Client: An arginine stands out among the leucines on one helix of this site. The target is a type II toxin-antitoxin system RelE/ParE family toxin from Alphaproteobacteria, and the binder is a nanobody.

Target: MKRTVRLTQTARRDLLRLEDFLAEKSPEAANRAMNALSGALLSLGEHAERGRPAQEPGLRQINVPFGNSGYVIRYRIGPSAVVVTRVKHARER

Starting nanobody: AVQLQASGGGFVQPGGSLRLSCAASGFTSFIYQMGWFRQAPGKEREFVSAIIKKDGTTYYADSVKGRFTISRDNSKNTVYLQMNSLRAEDTATYYCAAVELRPSVEAEDYDYWGQGTQVTVSS

Predicted structure:
Amino acid sequence: MKRTVRLTQTARRDLLRLEDFLAEKSPEAANRAMNALSGALLSLGEHAERGRPAQEPGLRQINVPFGNSGYVIRYRIGPSAVVVTRVKHARER
Amino acid sequence: AVQLQASGGGFVQPGGSLRLSCAASGFTSFIYQMGWFRQAPGKEREFVSAIIKKDGTTYYADSVKGRFTISRDNSKNTVYLQMNSLRAEDTATYYCAAVELRPSVEAEDYDYWGQGTQVTVSS
């Protein structure tokens, strides 16, 4: 079943922070990272159940490879929407 | 957050033309599509036109197809609506809107809205 993908305000702030961090070092890398994250976020509309359970009950997460590391997207699956609650660099807690 | 600033509305005679602009600012990296809705007094807000940021694919409501043209300038995070052959029934407040992560023509799916600009077509 296809679901709408929505971002919480916290997830939006996470994405901005991640973009700003990379853009300081390489604007091109920041653009590529945001494109990778955008594709992964969009995929959750159809494939949200592929994520593994997160520590918080009811939440799931997926990894998004990028360069030598990547990102983790944490989300909740609802009846008609996937709600993305956090986005973190893979080495963050 | 994303802010949308619409401009370019005005008063015009039937058959005339107007060009609307909508500039997006703030964290725009995940905006997938920007577009225009309109609402006349006493009526529901209706879809007019939209354009996908990445590839420029355009959508039009049947009532405006052939008369209106949407375009984009990604370097300015701005979309434009060229409105030609205007008719009295085009009179409405025109709202710029943006949606993250997916295409849509449904107002309820759009995440960000501008304050609107008035278009009045009358003799």

How do they meet?

Consultant: Every structure and binding effect here is computed, and would need checking by experiment. Numbering runs sequentially along each chain, without an antibody scheme.

That arginine, target Arg12, forms a salt bridge with Glu100 and a hydrogen bond with Tyr112, both in the binder's CDR3. In the same loop, Leu101 rests against target Val5, Leu7 and Leu41, Asp111 pairs with target Arg6, and Arg102 lies on target Thr4, near Arg6. In CDR1, Phe27 covers target Leu15, Leu16 and Glu19, Ser29 hydrogen-bonds to that glutamate, and Phe30 sits among target Leu15, Met34, Leu37, Ser38 and Leu41.

Client: What if the binder changes phenylalanine 27 to asparagine, serine 29 to asparagine and arginine 102 to leucine?

Consultant: Computed binding goes down sharply. No reliable pose emerges, so the new contacts are unknown. Polar asparagine probably covers target Leu15 and Leu16 poorly, though any of the three mutations could contribute.

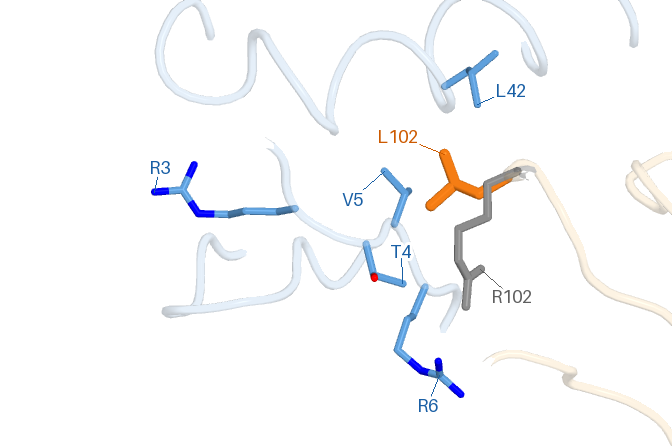
Arginine 102 to leucine, overlaid on the earlier pose near target Thr4 and Arg6, with the old side chain gray, the new orange and target residues blue. Each close-up shows one of several predicted models, with close polar atoms joined by dashes; the text counts only contacts that most of the models share.

Client: And phenylalanine 27 to glycine, leucine 101 to phenylalanine and arginine 102 to tyrosine?

Consultant: This mutant scores far below the start and cannot be placed with confidence. Glycine removes the ring that covered the target's leucines, while CDR3 must accommodate two new rings. These effects can't be separated here.

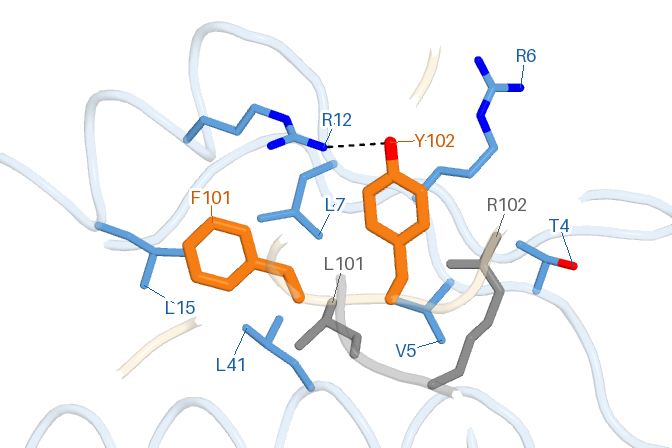
Leucine 101 to phenylalanine and arginine 102 to tyrosine, with target Thr4, Val5, Leu7 and Leu41.

Client: What about leucine 101 to phenylalanine alone?

Consultant: It is predicted to bind more weakly, with an uncertain pose. Both side chains are hydrophobic, so I infer that the space by target Val5, Leu7 and Leu41 suits branched leucine better than a larger, flat ring.

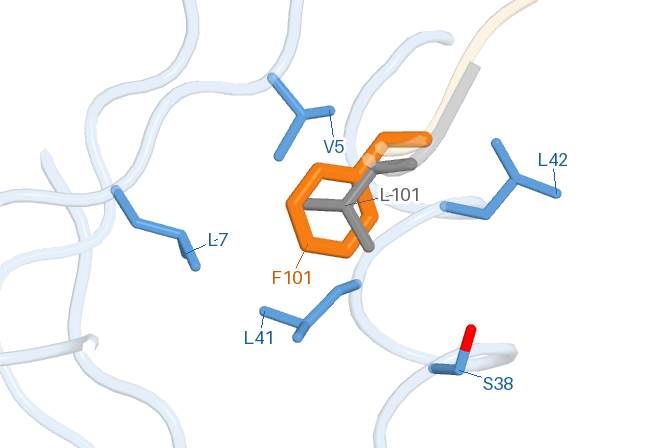
Leucine 101 to phenylalanine beside target Val5, Leu7 and Leu41.

Client: Take phenylalanine 30 to tryptophan, leucine 101 to arginine and tyrosine 112 to tryptophan.

Consultant: Together they are predicted to impair binding severely. Lacking a dependable structure, I can only suggest why: charge and bulk enter a nonpolar patch, and the tyrosine that hydrogen-bonded to target Arg12 is gone.

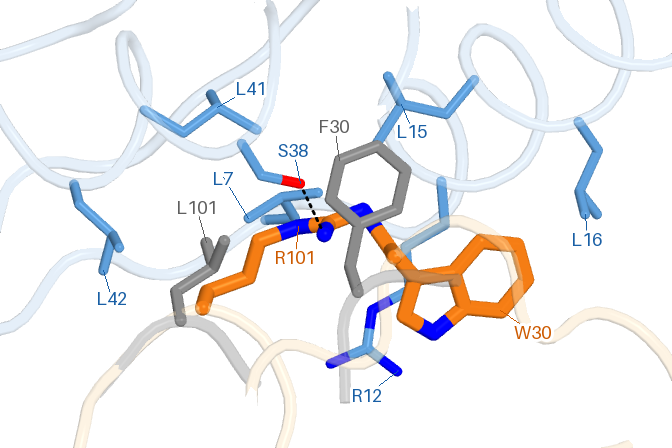
Leucine 101 to arginine and phenylalanine 30 to tryptophan, with target Leu7, Leu15 and Leu41.

Client: How does serine 29 to tyrosine fare?

Consultant: It is predicted to improve binding, and this mutant becomes the current lead. Position 29 trades its hydrogen bond to target Glu19 for packing against target Asn31 and Met34. Binder Phe27 also reaches Met34, and binder Asp111 gains a salt bridge to target Arg12. The added contact plausibly outweighs the lost bond.

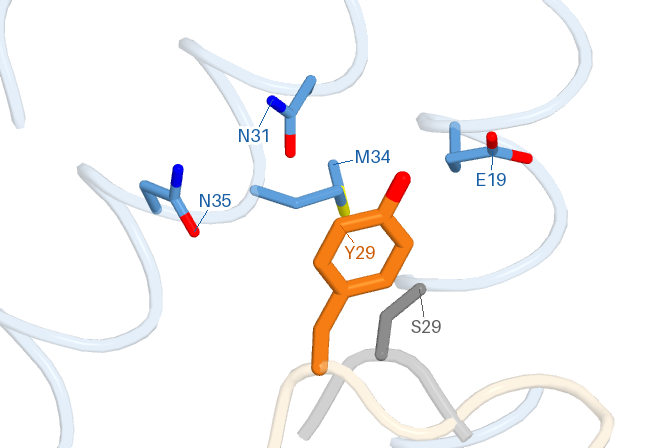
Serine 29 to tyrosine among target Glu19, Asn31 and Met34.

Client: From there, tyrosine 29 to glutamate, tyrosine 32 to leucine and leucine 101 to tyrosine?

Consultant: That scores far below the current lead, with no trustworthy pose. It removes the ring against target Asn31 and Met34, and another CDR1 ring against target Leu42. It also puts an aromatic at 101, where phenylalanine already fared poorly.

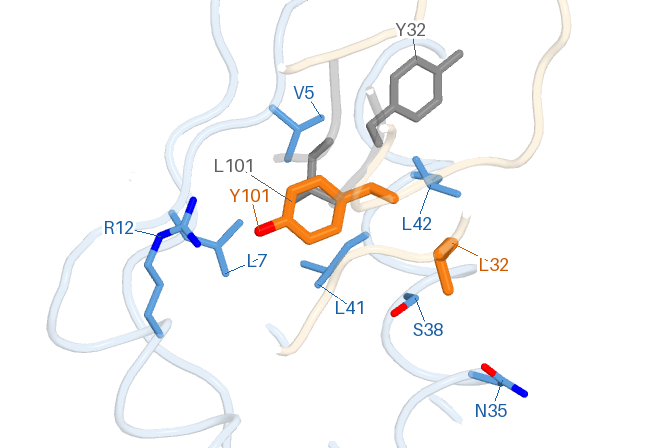
Leucine 101 to tyrosine and tyrosine 32 to leucine, near target Val5, Leu7, Leu41 and Leu42.

Client: Consider phenylalanine 27 to proline, phenylalanine 30 to aspartate and arginine 102 to lysine.

Consultant: Computed binding drops steeply, and the arrangement is unresolved. Both phenylalanines lay against target Leu15 and Met34. Aspartate would be costly to bury there and proline may distort CDR1, but neither is isolated.

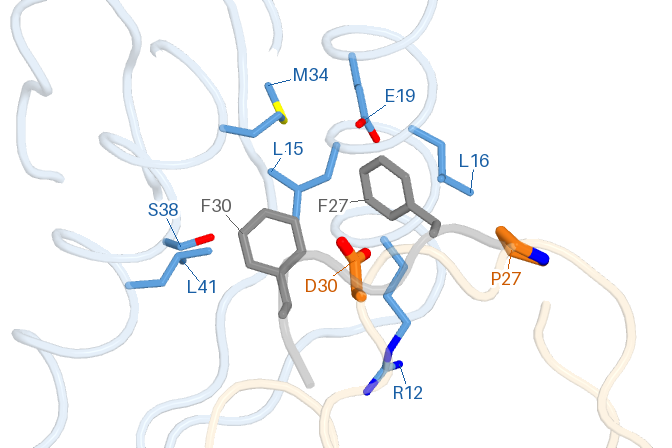
Phenylalanine 30 to aspartate and phenylalanine 27 to proline, facing target Leu15, Leu16 and Met34.

Client: What does arginine 102 to glutamine do?

Consultant: The mutant is predicted to bind more tightly, so Gln102 joins Tyr29 in the current lead. Arginine held a positive charge near target Arg6. Neutral glutamine still touches target Thr4, and now contacts Val5 and hydrogen-bonds to its backbone. Less repulsion and the new bond probably both help.

Elsewhere, binder Tyr29 bonds to target Asn35 and binder Asp111 regains its bridge to Arg6, while some packing on target Met34 and Leu42 is lost.

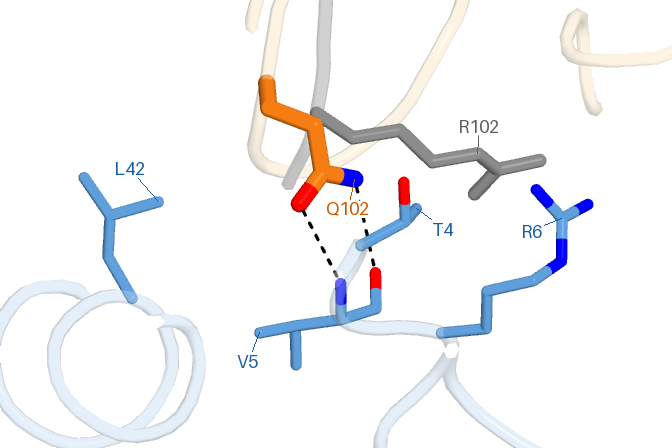
Arginine 102 to glutamine alongside target Thr4, Val5 and Arg6.

Client: And leucine 101 to histidine?

Consultant: It is predicted to diminish binding greatly, leaving no convincing pose. A polar ring seems a poor substitute for leucine against the nonpolar Val5, Leu7 and Leu41 of the target.

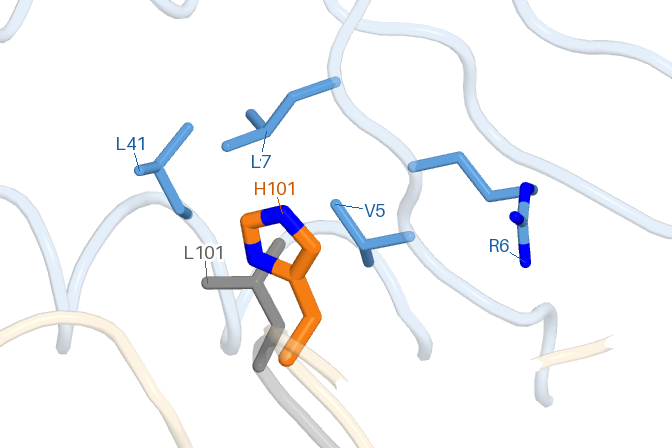
Leucine 101 to histidine, overlaid on the earlier pose by target Val5, Leu7 and Leu41.

Client: Suppose we combine tyrosine 29 to serine, valine 99 to isoleucine and glutamate 100 to aspartate.

Consultant: Computed binding is about unchanged, and the current lead stays. Serine gives up the tyrosine's contacts with target Asn31, Met34 and Asn35 but recovers the bond to Glu19. The shorter aspartate keeps the salt bridge to target Arg12 without packing against it. Neither residue at CDR3 position 99 touches the target consistently.

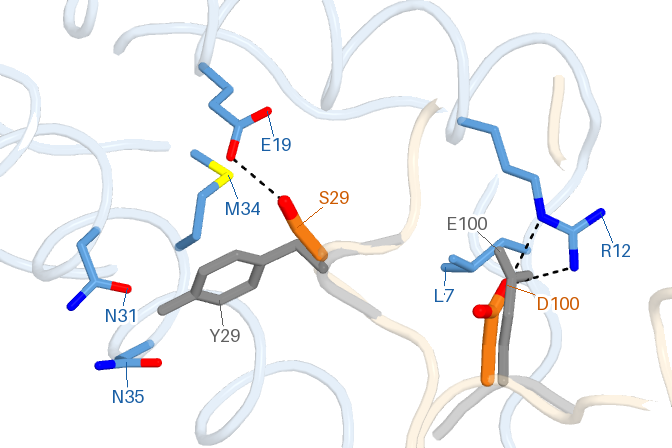
Tyrosine 29 to serine and glutamate 100 to aspartate, with target Arg12, Glu19 and Asn31.

Client: What about aspartate 111 to glutamine?

Consultant: It scores about level with the current lead and isn't kept. Salt bridges to target Arg6 and Arg12 give way to a glancing contact with Arg12, while binder Tyr29 loses its bond to target Asn35 and touches Glu19. Those bridges apparently add little, perhaps because water competes for the charges.

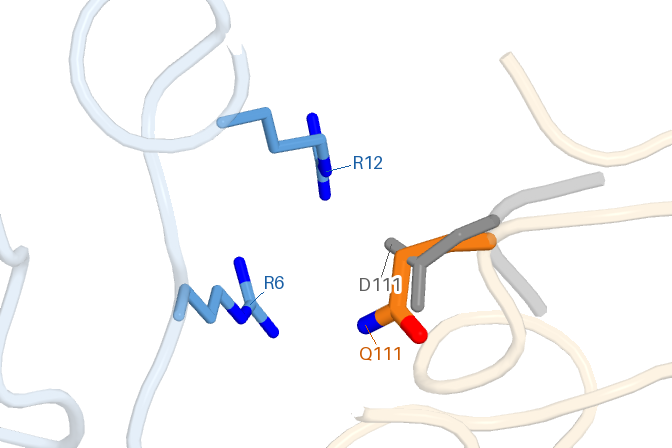
Aspartate 111 to glutamine near target Arg6 and Arg12.

Client: And tyrosine 29 to isoleucine?

Consultant: This mutant is predicted to bind far more weakly, and its placement is uncertain. Isoleucine cannot replace tyrosine's hydrogen bonds to target Asn31 and Asn35, or serine's to Glu19, which may be why.

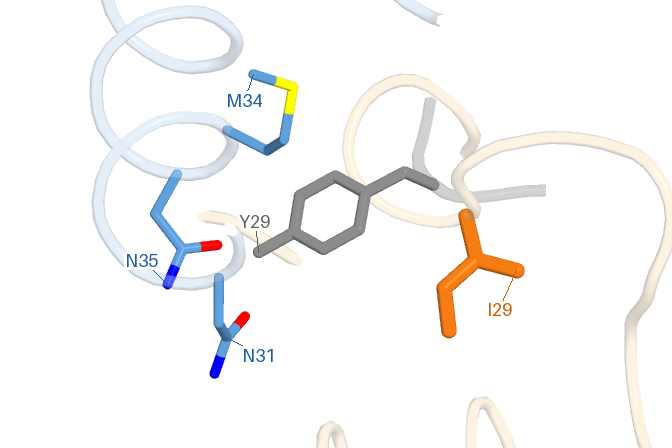
Tyrosine 29 to isoleucine beside target Asn31, Met34 and Asn35.

Client: How about glutamate 100 to tryptophan, glutamine 102 to histidine and aspartate 111 to glutamine?

Consultant: Computed binding goes down a long way. Tryptophan lies against target Leu7 and Arg12 but forms no salt bridge. Histidine keeps target Thr4 but loses Val5 and its backbone bond. Binder Phe30 leaves target Met34, though packing on Leu42 returns. Since the mutation at 111 was neutral alone, suspicion falls on the other two.

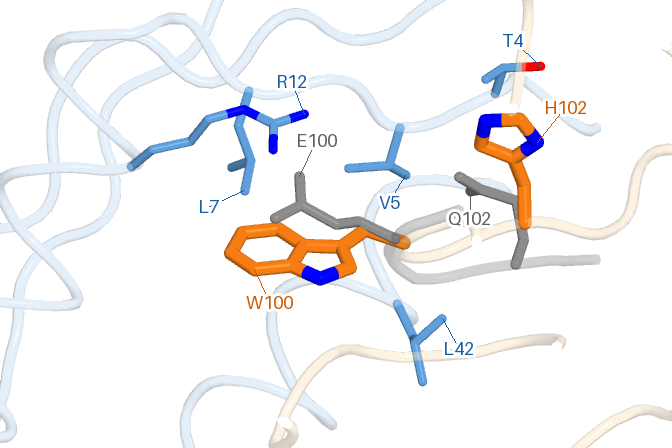
Glutamine 102 to histidine and glutamate 100 to tryptophan, with target Thr4, Val5, Leu7 and Arg12.

Client: What happens with tyrosine 29 to phenylalanine?

Consultant: It scores far below the current lead. The ring still meets target Met34, but the packing on Asn31 and the hydrogen bonds to Asn31 and Asn35 disappear. Only a hydroxyl has been removed, which suggests that its bonds matter here.

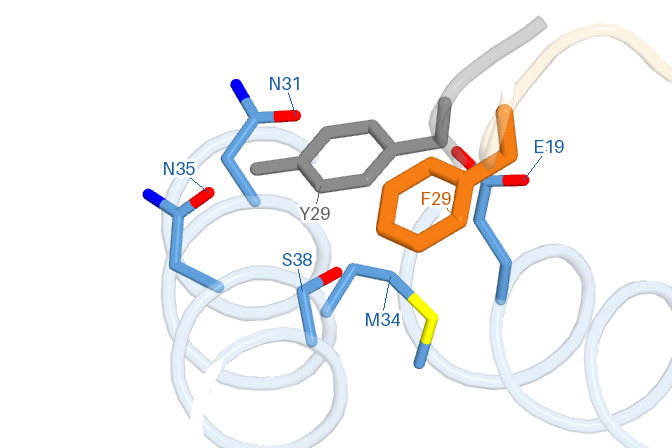
Tyrosine 29 to phenylalanine near target Asn31, Met34 and Asn35.

Client: Take tyrosine 29 to serine, phenylalanine 30 to methionine and valine 99 to isoleucine.

Consultant: These are predicted to boost binding, and all three enter the current lead. Serine leaves the target's asparagines, bonds to Glu19 and touches Met34. Methionine retains target Leu15, Met34 and Ser38, exchanging Leu41 for Leu7. Binder Ile99 makes no lasting contact. Binder Leu101 adds target Ser38, and binder Glu108 gains a backbone hydrogen bond with target Arg6.

Flexible methionine may fit this patch better. However, the earlier mutant with Ser29 and Ile99 also carried Asp100, so the comparison doesn't isolate it.

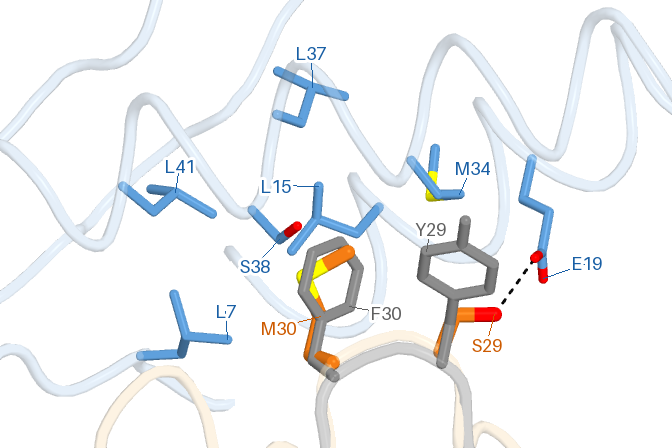
Phenylalanine 30 to methionine and tyrosine 29 to serine, with target Leu7, Leu15, Glu19 and Met34.

Client: And methionine 30 to leucine, glutamate 100 to aspartate and aspartate 109 to glutamate?

Consultant: That combination is predicted to impair binding. Of methionine's contacts, leucine keeps only target Leu15. Aspartate 100 holds the bridge to target Arg12 but loses the packing. In CDR3, position 109 goes from a salt bridge with target Arg6 to merely grazing it and Thr4, and binder Glu108 loses its backbone bond. Each mutation preserves chemical class, so length and shape probably matter, though the blame can't be divided.

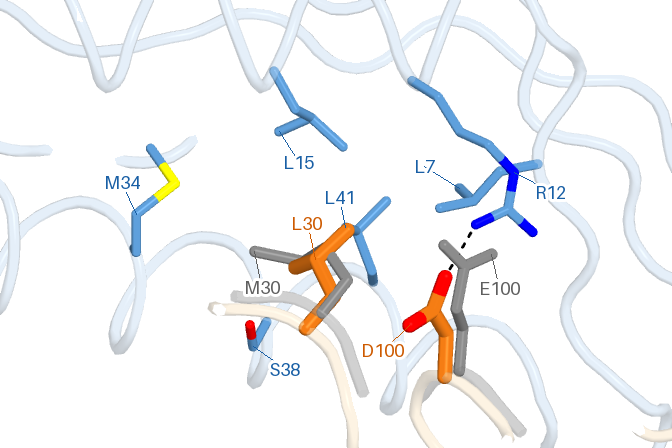
Methionine 30 to leucine and glutamate 100 to aspartate, near target Leu7, Arg12, Leu15 and Met34.

Client: What does tyrosine 112 to serine do?

Consultant: Computed binding goes down. The hydrogen bond to target Arg12 vanishes, and binder Gln102 no longer packs against target Val5. Serine has a hydroxyl too, but is presumably too short to reach the arginine.

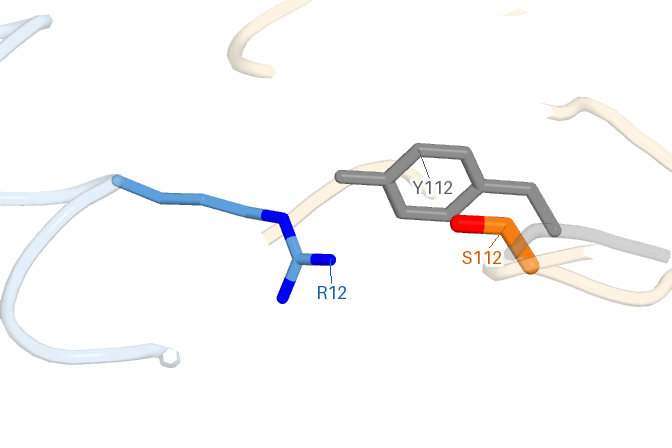
Tyrosine 112 to serine with target Arg12.

Client: Which design comes out best overall?

Consultant: The one carrying phenylalanine 30 to methionine, valine 99 to isoleucine and arginine 102 to glutamine, with position 29 back at serine. It is predicted to bind far more tightly than the start, and its interface is modelled with confidence.

Final nanobody: AVQLQASGGGFVQPGGSLRLSCAASGFTSMIYQMGWFRQAPGKEREFVSAIIKKDGTTYYADSVKGRFTISRDNSKNTVYLQMNSLRAEDTATYYCAAIELQPSVEAEDYDYWGQGTQVTVSS

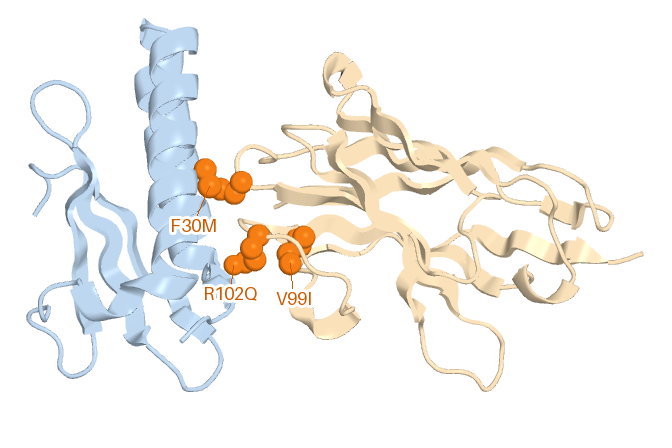
The whole final complex, with the target pale blue, the binder pale orange and side chains that differ from the start as orange spheres.

Client: So what does this target want from a binder?

Consultant: The predictions favor a hydrophobic center bordered by polar contacts. Binder Phe27 and Met30 cover the helical surface around target Leu15, and binder Leu101 fits against target Val5, Leu7 and Leu41. Position 29 does best with a hydroxyl, from serine or tyrosine.

Around target Arg12, they favor an acid at binder position 100 and tyrosine's reach at 112, while the charge at 111 appears dispensable. Along the target's strand, neutral Gln102 bonds to the Val5 backbone, and binder Asp109 pairs with Arg6, though its contribution is never isolated.

They argue against rings at 101, purely hydrophobic residues at 29, arginine at 102 and a short side chain at 112. Stripping the hydrophobic side chains from 27 or 30 also looks unfavorable, although that evidence comes only from combined mutations.